# Nanobody swaps against a Thermococcus RNA-binding protein

The target is an RNA-binding protein from Thermococcus: MKYFVVVSYDDDAERKRVDYLLSKWAERADVEKPRGMTFIIETEQEKEFFEELFSRIEGNPSEKVRIYRVTEEWPELRERSATREYLLAEEEGFVRRFLAYLCSKLGGTFSPEEGTCEVYTRKGRGVIQFSLRGTSRGTVVRVTVSGYGEVVDYLLSRVDEELKPLAGDSYGTL

The starting nanobody, numbered sequentially along its chain: DVQLQASGGGSVQAGGSLRLSCVASQNGFGRYVMGWYRQVPGSQRERVALILLEVTFYAGSVEGRFTISRDNAKNSIYLQMNNLKPEDSAVYYCRATYGHIYWGQGTQVTVSS

Modelled complex:
């Protein structure tokens, strides 16, 4: 029922994003950020270790020490992905420039060599992969959005709003 | 439906300038991919310049000499053609794309040596 979670982060921005999430969830859940010394120990001498620990506690150990036996367990969550394809009338060079612009418009960071757009939204972090292929009728754009939870559908919808109107089945006779 | 009316063609000597205009009939013009194409008889239309929002593109043969721009208040795009060369002679077509492709009537540009 309770989860004890340890999050390693690479920079202060990542830490702040987690802090913000916990603040939002404080309205919906019992969120506790433990204070004091936290550690993980694995030993076959459990009794001896805890006796030495308790002997160093001032006052009543039951009021100051919380002990949990842990088993590594991942929640039943999987990274999702969703893919759509678009045929755009424009040639690859223009399409690539527009996708970079679209990524910026979404507040994301575009990696031109990989064709990826990393976006942090209120619904979470998502990654948009753009794959382009030139054809006689224009440029085929394959859009794959990856992430956890609702962000996948959200970002795909945002991309669809921009690319669907540009997609043309009108390369034929007009 | 979008109707496009191109104008501004004419005759000019090499090194001269012309400005093409294209007026779109529909509001919301800023959401369209707009552009200029040109065609010499016997050849396919070739892409000259495109614009969508702040994104532009130019064919290599015209880059640095031609500038595409837009005026959303007038539902218009323009092609400023500077330092014209005889090989720029063609019929120029305005094109708009928003789900469908719409073409304007051509305007003739003739550059004499």
């Amino acid at each position: 029922m309770k989860y004890f979670v340890v999050v390693s982060y690479d920079d202060d921005a990542e830490r702040k994003r987690v802090d913000y999430l916990l603040s939002k969830w404080a309205e919906r859940a019992d969120v506790e950020k433990p204070r004091g010394m936290t550690f993980i120990i694995e030993t076959e001498q459990e009794k001896e270790f805890f006796e030495e620990l308790f002997s160093r506690i001032e006052g009543n150990p039951s009021e100051k020490v919380r002990i949990y036996r842990v088993t590594e367990e991942w929640p039943e969550l999987r990274e999702r992905s969703a893919t759509r394809e678009y045929l755009l009338a424009e040639e690859e060079g223009f399409v690539r420039r527009f996708l970079a612009y679209l990524c910026s418009k979404l507040g994301g960071t575009f990696s031109p060599e990989e064709g990826t757009c990393e976006v942090y939204t209120r619904k979470g972090r998502g990654v948009i992969q753009f794959s382009l292929r030139g054809t006689s009728r224009g440029t085929v754009v394959r859009v794959t959005v990856s992430g956890y939870g609702e962000v996948v559908d959200y970002l795909l919808s945002r991309v669809d709003e921009e690319l669907k109107p540009l997609a043309g089945d009108s390369y034929g006779t007009l | 439906d979008v109707q496009l009316q191109a104008s501004g063609g004419g005759s000019v000597q090499a090194g001269g300038s012309l400005r093409l205009s294209c007026v779109a009939s529909q509001n919301g013009f800023g959401r369209y991919v707009m552009g200029w194409y040109r065609q010499v008889p016997g050849s396919q239309r070739e892409r000259v310049a495109l614009i969508l929002l702040e994104v532009t593109f130019y064919a290599g043969s015209v880059e640095g000499r031609f500038t595409i721009s837009r005026d959303n208040a007038k539902n218009s795009i323009y092609l400023q053609m500077n330092n014209l060369k005889p090989e720029d002679s063609a019929v120029y077509y305005c094109r708009a794309t928003y789900g469908h492709i719409y073409w304007g009537q051509g305007t003739q540009v003739t550059v004499s040596s």

All structures and binding outcomes here are computer predictions, not measurements.

## CDR1, CDR3 and neighbouring CDR2 positions

The first design makes the swap V33L in CDR1, where Val33 rests against target Glu90 and Phe94. The predicted consequence is preserved binding, so the starting nanobody remains the baseline. Leu33 also reaches target Leu166, and binder Arg47 gains a salt bridge to Glu90, with no evident benefit.

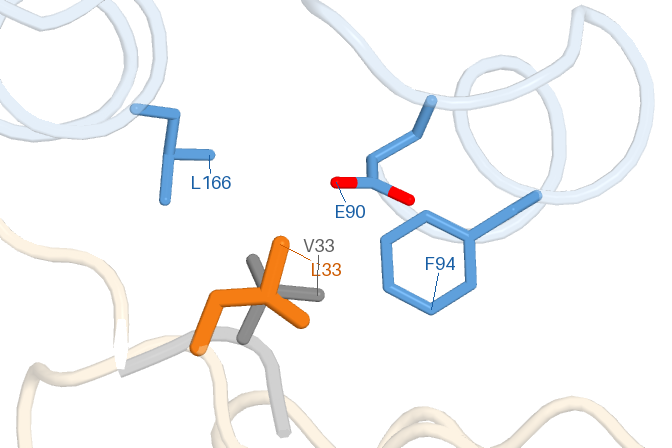
V33L beside target Glu90, Phe94 and Leu166, with the old side chain gray, the new one orange and target residues blue. In every panel, a dashed line is a polar contact in that particular model; the description keeps to bonds found in a majority of the models.

I101N replaces a CDR3 isoleucine that lies against target Tyr171 and Leu174. The swap disfavors modelled binding and is dropped. No reliable bound structure emerges, but a polar amide is plausibly a poor partner for these hydrophobic residues.

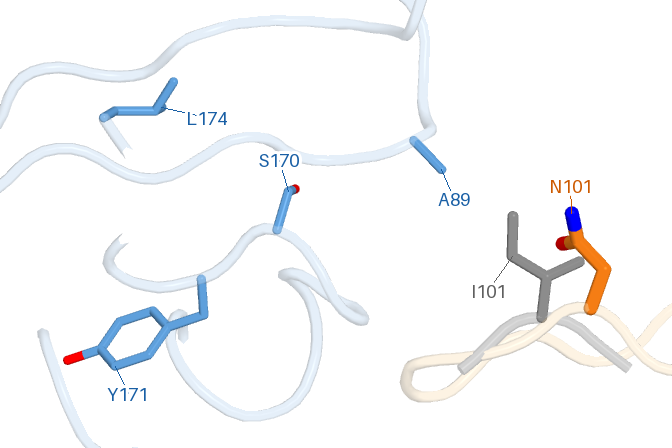
I101N with target Ala89, Ser170, Tyr171 and Leu174.

The next design combines R31W, E54Q and I101P. Arg31 in CDR1 grazes target Leu166, Glu54 in CDR2 meets target Tyr101, and Ile101 contacts target Tyr171 and Leu174. The set appears to impair predicted binding and is discarded. The nanobody cannot be placed with confidence. Losing Ile101 again may contribute, though no single swap can be blamed.

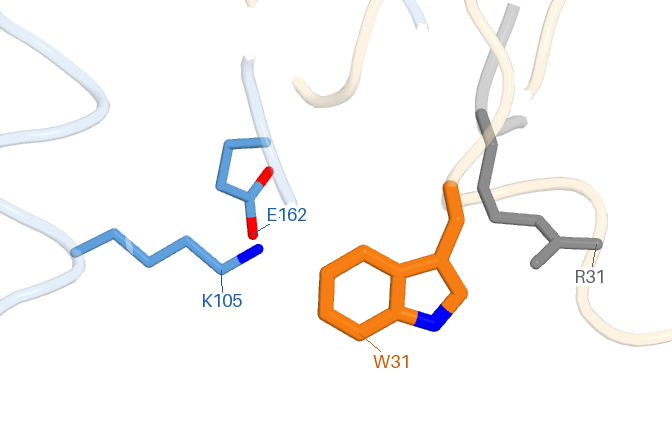
R31W with target Lys105 and Glu162.

The binder is next altered by R31K, T97L and G99Y. Arg31 brushes target Leu166, and in CDR3, Thr97 lightly touches target Glu90 and Leu166 while the Gly99 backbone hydrogen-bonds to target Pro165 and Ser170. The modelled grip tightens, and this design becomes the baseline. Leu97 settles against Glu90 and Leu166. Tyr99 gives up the Ser170 bond, keeps the one to Pro165, and lays its side chain against target Lys164 and Pro165. Lys31 has no stable contact. Added nonpolar burial by CDR3 is a likely reason, although the swaps are not tested separately.

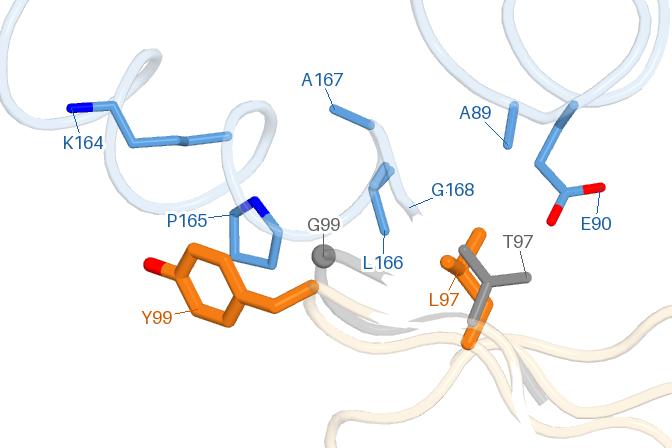
G99Y and T97L with target Glu90, Lys164, Pro165 and Leu166.

## Around target Phe94 and Tyr101

T56E changes a CDR2 threonine whose backbone hydrogen-bonds to target Arg97. Relative to the baseline, it is predicted to be neutral for binding and is not kept. Glu56 only skims Arg97, forming no salt bridge, while binder Phe57 gains contact with target Gly93. These small changes may offset each other.

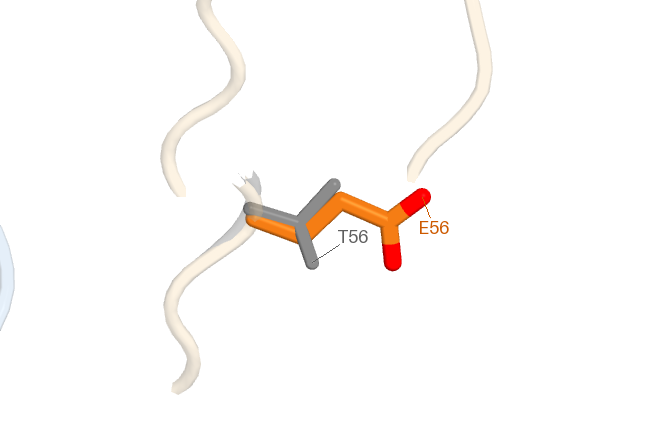
T56E, with no target residue near enough to draw.

V33L returns on the current baseline, where Val33 contacts only target Phe94. The consequence is stronger predicted binding, and the swap is carried forward. Leu33 spans target Glu90, Phe94 and Leu166, probably filling space that valine leaves open. It made the same contacts earlier without benefit, so its value seems to depend on the swaps adopted in between.

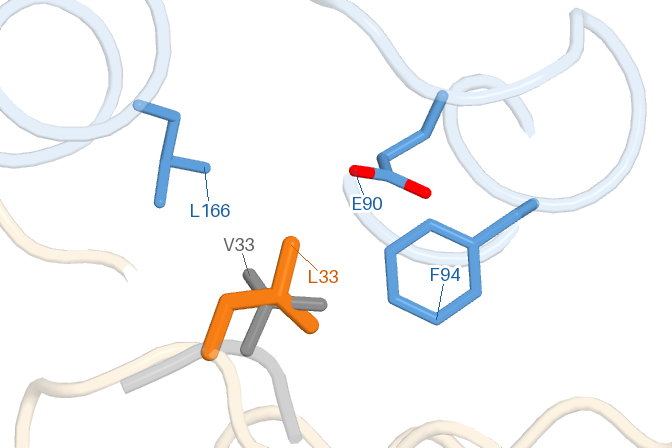
V33L with target Glu90, Phe94 and Leu166.

L53R replaces a CDR2 leucine that leans on target Tyr101. It favors computed binding and joins the baseline. Arg53 retains that contact and adds a salt bridge to target Glu162, while binder Leu52 picks up target Phe94. Arginine probably suits the spot because its long stem can lie on the ring while its charged tip reaches the acid.

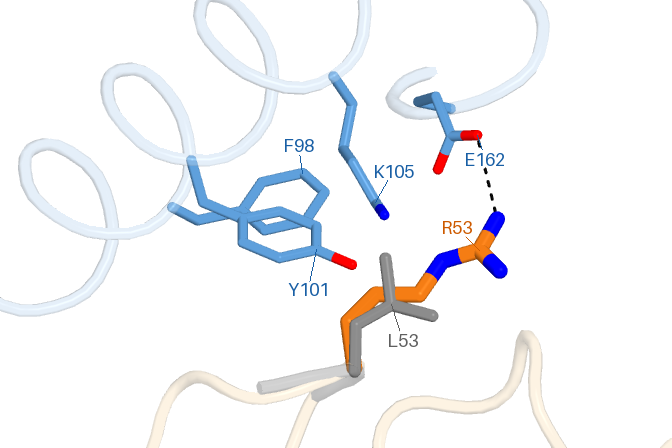
L53R with target Phe98, Tyr101, Lys105 and Glu162.

F57L removes a CDR2 ring that sits against target Glu91 and Phe94. It appears to have little effect on predicted binding, and the baseline stands. Leu57 holds Phe94 but not Glu91, and binder Val55 loses touch with target Phe98. The Phe94 contact may be enough at this position.

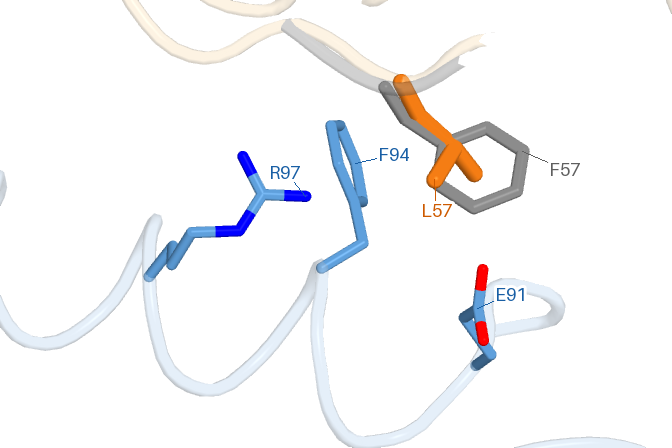
F57L with target Glu91, Phe94 and Arg97.

CDR2 is then altered by L50E, at a leucine that also contacts target Phe94. The expected grip loosens sharply, and Leu50 stays. There is no dependable structure to inspect, but the likely cost is burying a carboxylate against an aromatic ring, near the negatively charged target Glu90.

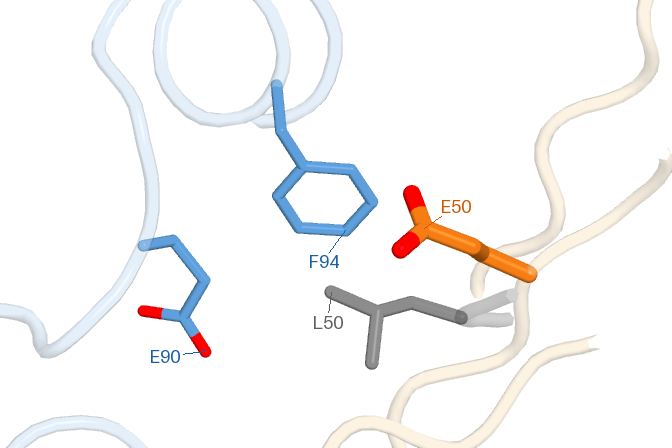
L50E with target Glu90 and Phe94.

F57N puts a small amide where Phe57 meets target Glu91 and Phe94. It is predicted to be neutral for binding and is not adopted. Asn57 hydrogen-bonds to Glu91 and still touches Phe94, though binder Leu52 loses its Phe94 contact. The new bond may make up for the missing ring.

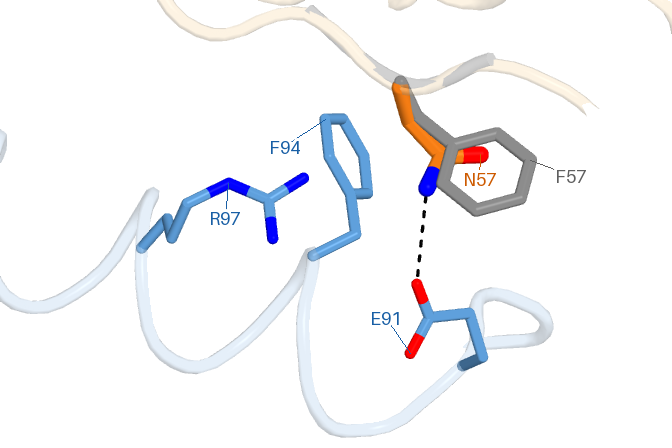
F57N with target Glu91, Phe94 and Arg97.

L33M changes the CDR1 leucine, which in this baseline touches target Glu90 and Phe94. The computed result is preserved binding, so leucine remains. Met33 keeps both contacts and extends to target Leu166, suggesting that either hydrophobic side chain fills the space adequately.

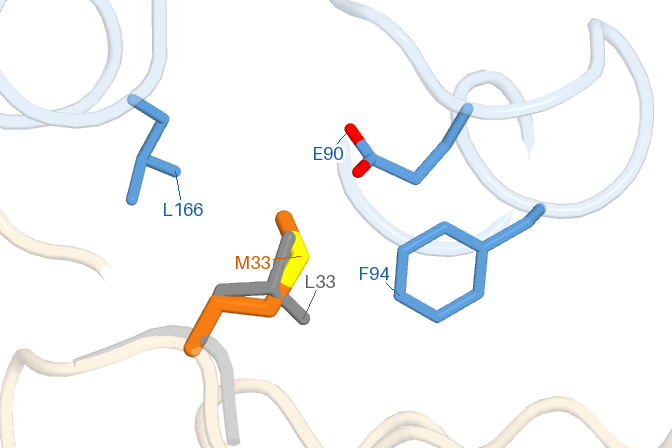
L33M with target Glu90, Phe94 and Leu166.

## Across CDR3 and CDR2

Y99F takes the hydroxyl off the CDR3 tyrosine that covers target Lys164 and Pro165. Its influence on modelled binding is neutral, and Tyr99 is retained. Phe99 reproduces both contacts and the backbone hydrogen bond to Pro165, so the hydroxyl seems dispensable.

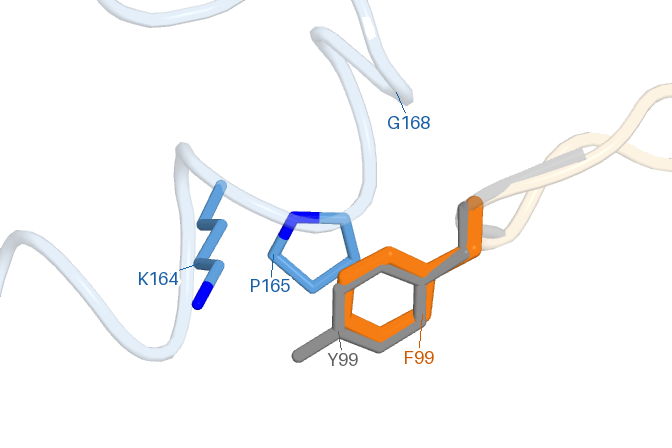
Y99F with target Lys164, Pro165 and Gly168.

T56S trims a methyl group from the CDR2 residue bonded to target Arg97. It appears to leave predicted binding unchanged and is not kept. Ser56 makes the same hydrogen bond, while binder Leu52 loses contact with target Phe94. Because the bond uses the backbone, the methyl probably matters little.

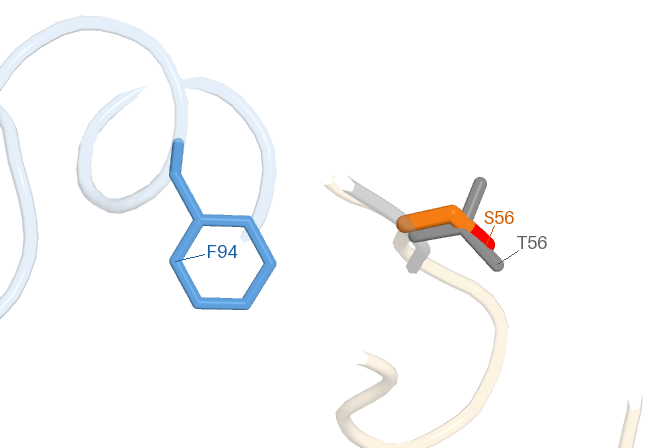
T56S with target Phe94.

CDR3 is altered by H100T, where His100 has only a glancing contact with target Asp169. The computed grip stays about as it was, and the baseline is unchanged. Thr100 finds no lasting partner, which suggests that this side chain is peripheral.

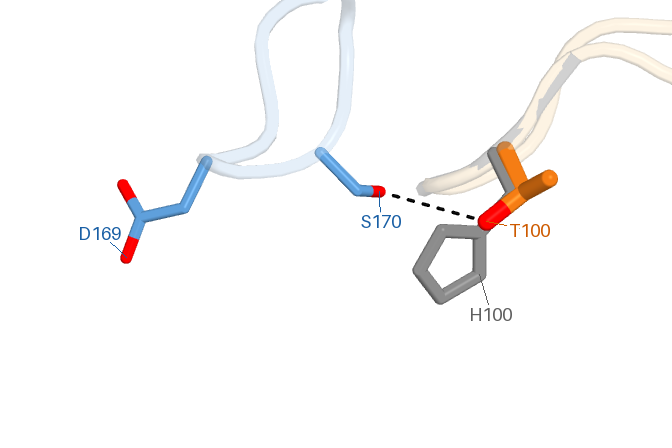
H100T with target Asp169 and Ser170.

F57Y adds a hydroxyl to the CDR2 ring beside target Glu91 and Phe94. It is expected to be neutral for binding, and Phe57 stays. Tyr57 keeps both contacts, while binder Leu52 again slips off Phe94. The position seems to accept a range of uncharged side chains.

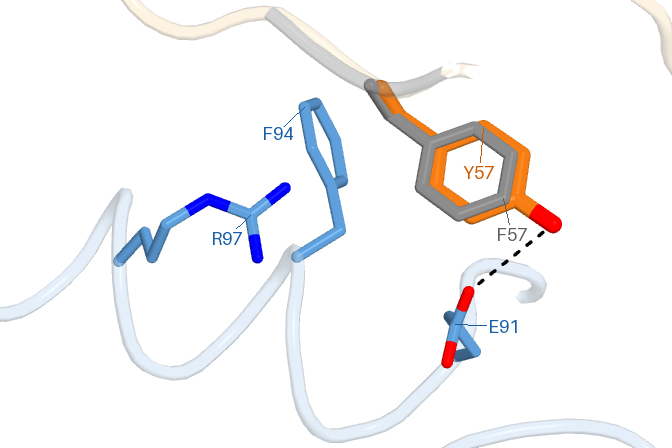
F57Y with target Glu91, Phe94 and Arg97.

Another design combines T56K, F57E and Y99P. In the baseline, Thr56 bonds to target Arg97, Phe57 meets target Glu91 and Phe94, and Tyr99 covers target Lys164 and Pro165, with a backbone bond to the latter. The consequence is much weaker predicted binding, and the set is rejected. Lys56 keeps its backbone bond. Glu57 still touches Phe94 and forms a salt bridge with Arg97, but sits close to the like-charged Glu91. Pro99 touches only Pro165 and loses the backbone bond, consistent with proline's lack of an amide hydrogen. Charge repulsion and the CDR3 losses are both plausible causes.

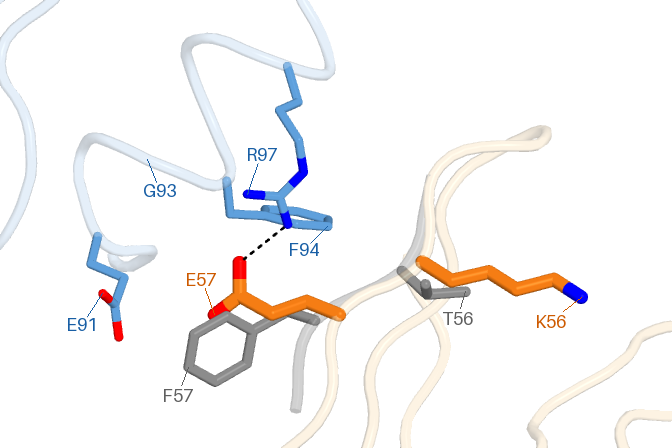
F57E and T56K with target Glu91, Gly93, Phe94 and Arg97.

L52G removes a CDR2 side chain nestled among target Phe94, Phe98 and Leu166. The swap strongly disfavors modelled binding and is dropped. No trustworthy complex results. Glycine probably leaves a hole in this hydrophobic cluster and may also make the loop more flexible.

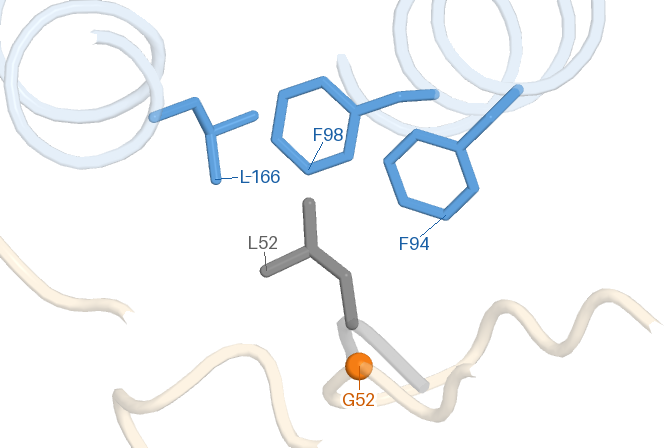
L52G with target Phe94, Phe98 and Leu166.

R53L, L97S and Y99G come together in one design. Arg53 links target Tyr101 and Glu162, Leu97 rests on target Leu166, and Tyr99 engages target Lys164 and Pro165. The combination appears to impair predicted binding severely, and the baseline holds. The bound arrangement is uncertain, but the swaps presumably cost a salt bridge and much of the CDR3 packing. Their individual shares are unknown.

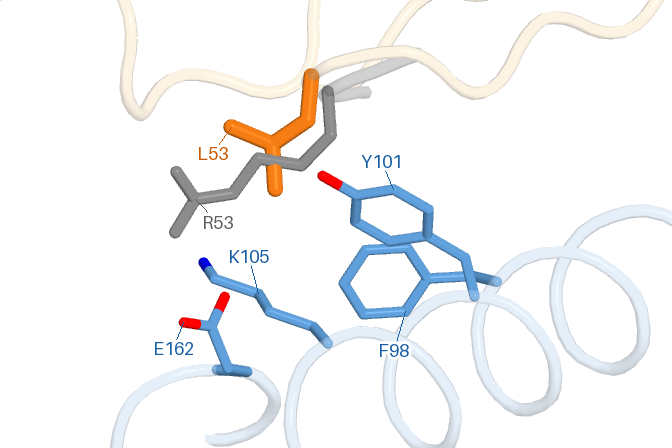
R53L with target Phe98, Tyr101, Lys105 and Glu162.

## The whole interface

The best design carries R31K, V33L, L53R, T97L and G99Y. It is predicted to bind far better than the starting nanobody, with moderate confidence in the modelled interface.

Its sequence is: DVQLQASGGGSVQAGGSLRLSCVASQNGFGKYLMGWYRQVPGSQRERVALILREVTFYAGSVEGRFTISRDNAKNSIYLQMNNLKPEDSAVYYCRALYYHIYWGQGTQVTVSS

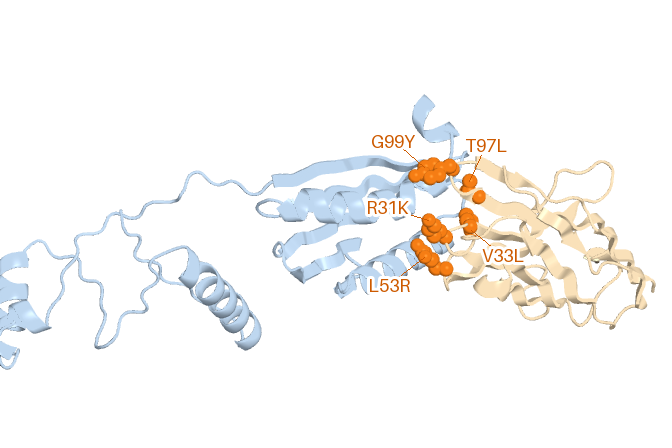
The final complex, with the target pale blue, the binder pale orange and side chains that differ from the start as orange spheres.

The predictions favor a binder that covers target Phe94, Phe98 and Leu166 with hydrophobic side chains. Binder Leu50 and Leu52 seem central, supported by leucine or methionine at 33. At 53, they favor arginine, which lies on target Tyr101 and pairs with target Glu162.

In CDR3, the favored arrangement is Leu97 against target Leu166 and an aromatic residue at 99 that covers target Lys164 and Pro165 while keeping its backbone hydrogen bond, although the benefit is seen only in combination. Binder Glu54, Val55 and Tyr98, and the salt bridge from Arg95 to target Glu90, also form part of the interface but are not tested individually.

Binder positions 56 and 100 tolerate the single swaps tried, and 57 accepts phenylalanine, tyrosine, leucine or asparagine. The predictions argue against an acid at 50, glycine at 52 and asparagine in place of Ile101. On the weaker evidence of combined swaps, they also discourage an acid at 57, proline at 99 or 101, and shrinking the side chains at 53, 97 and 99 together.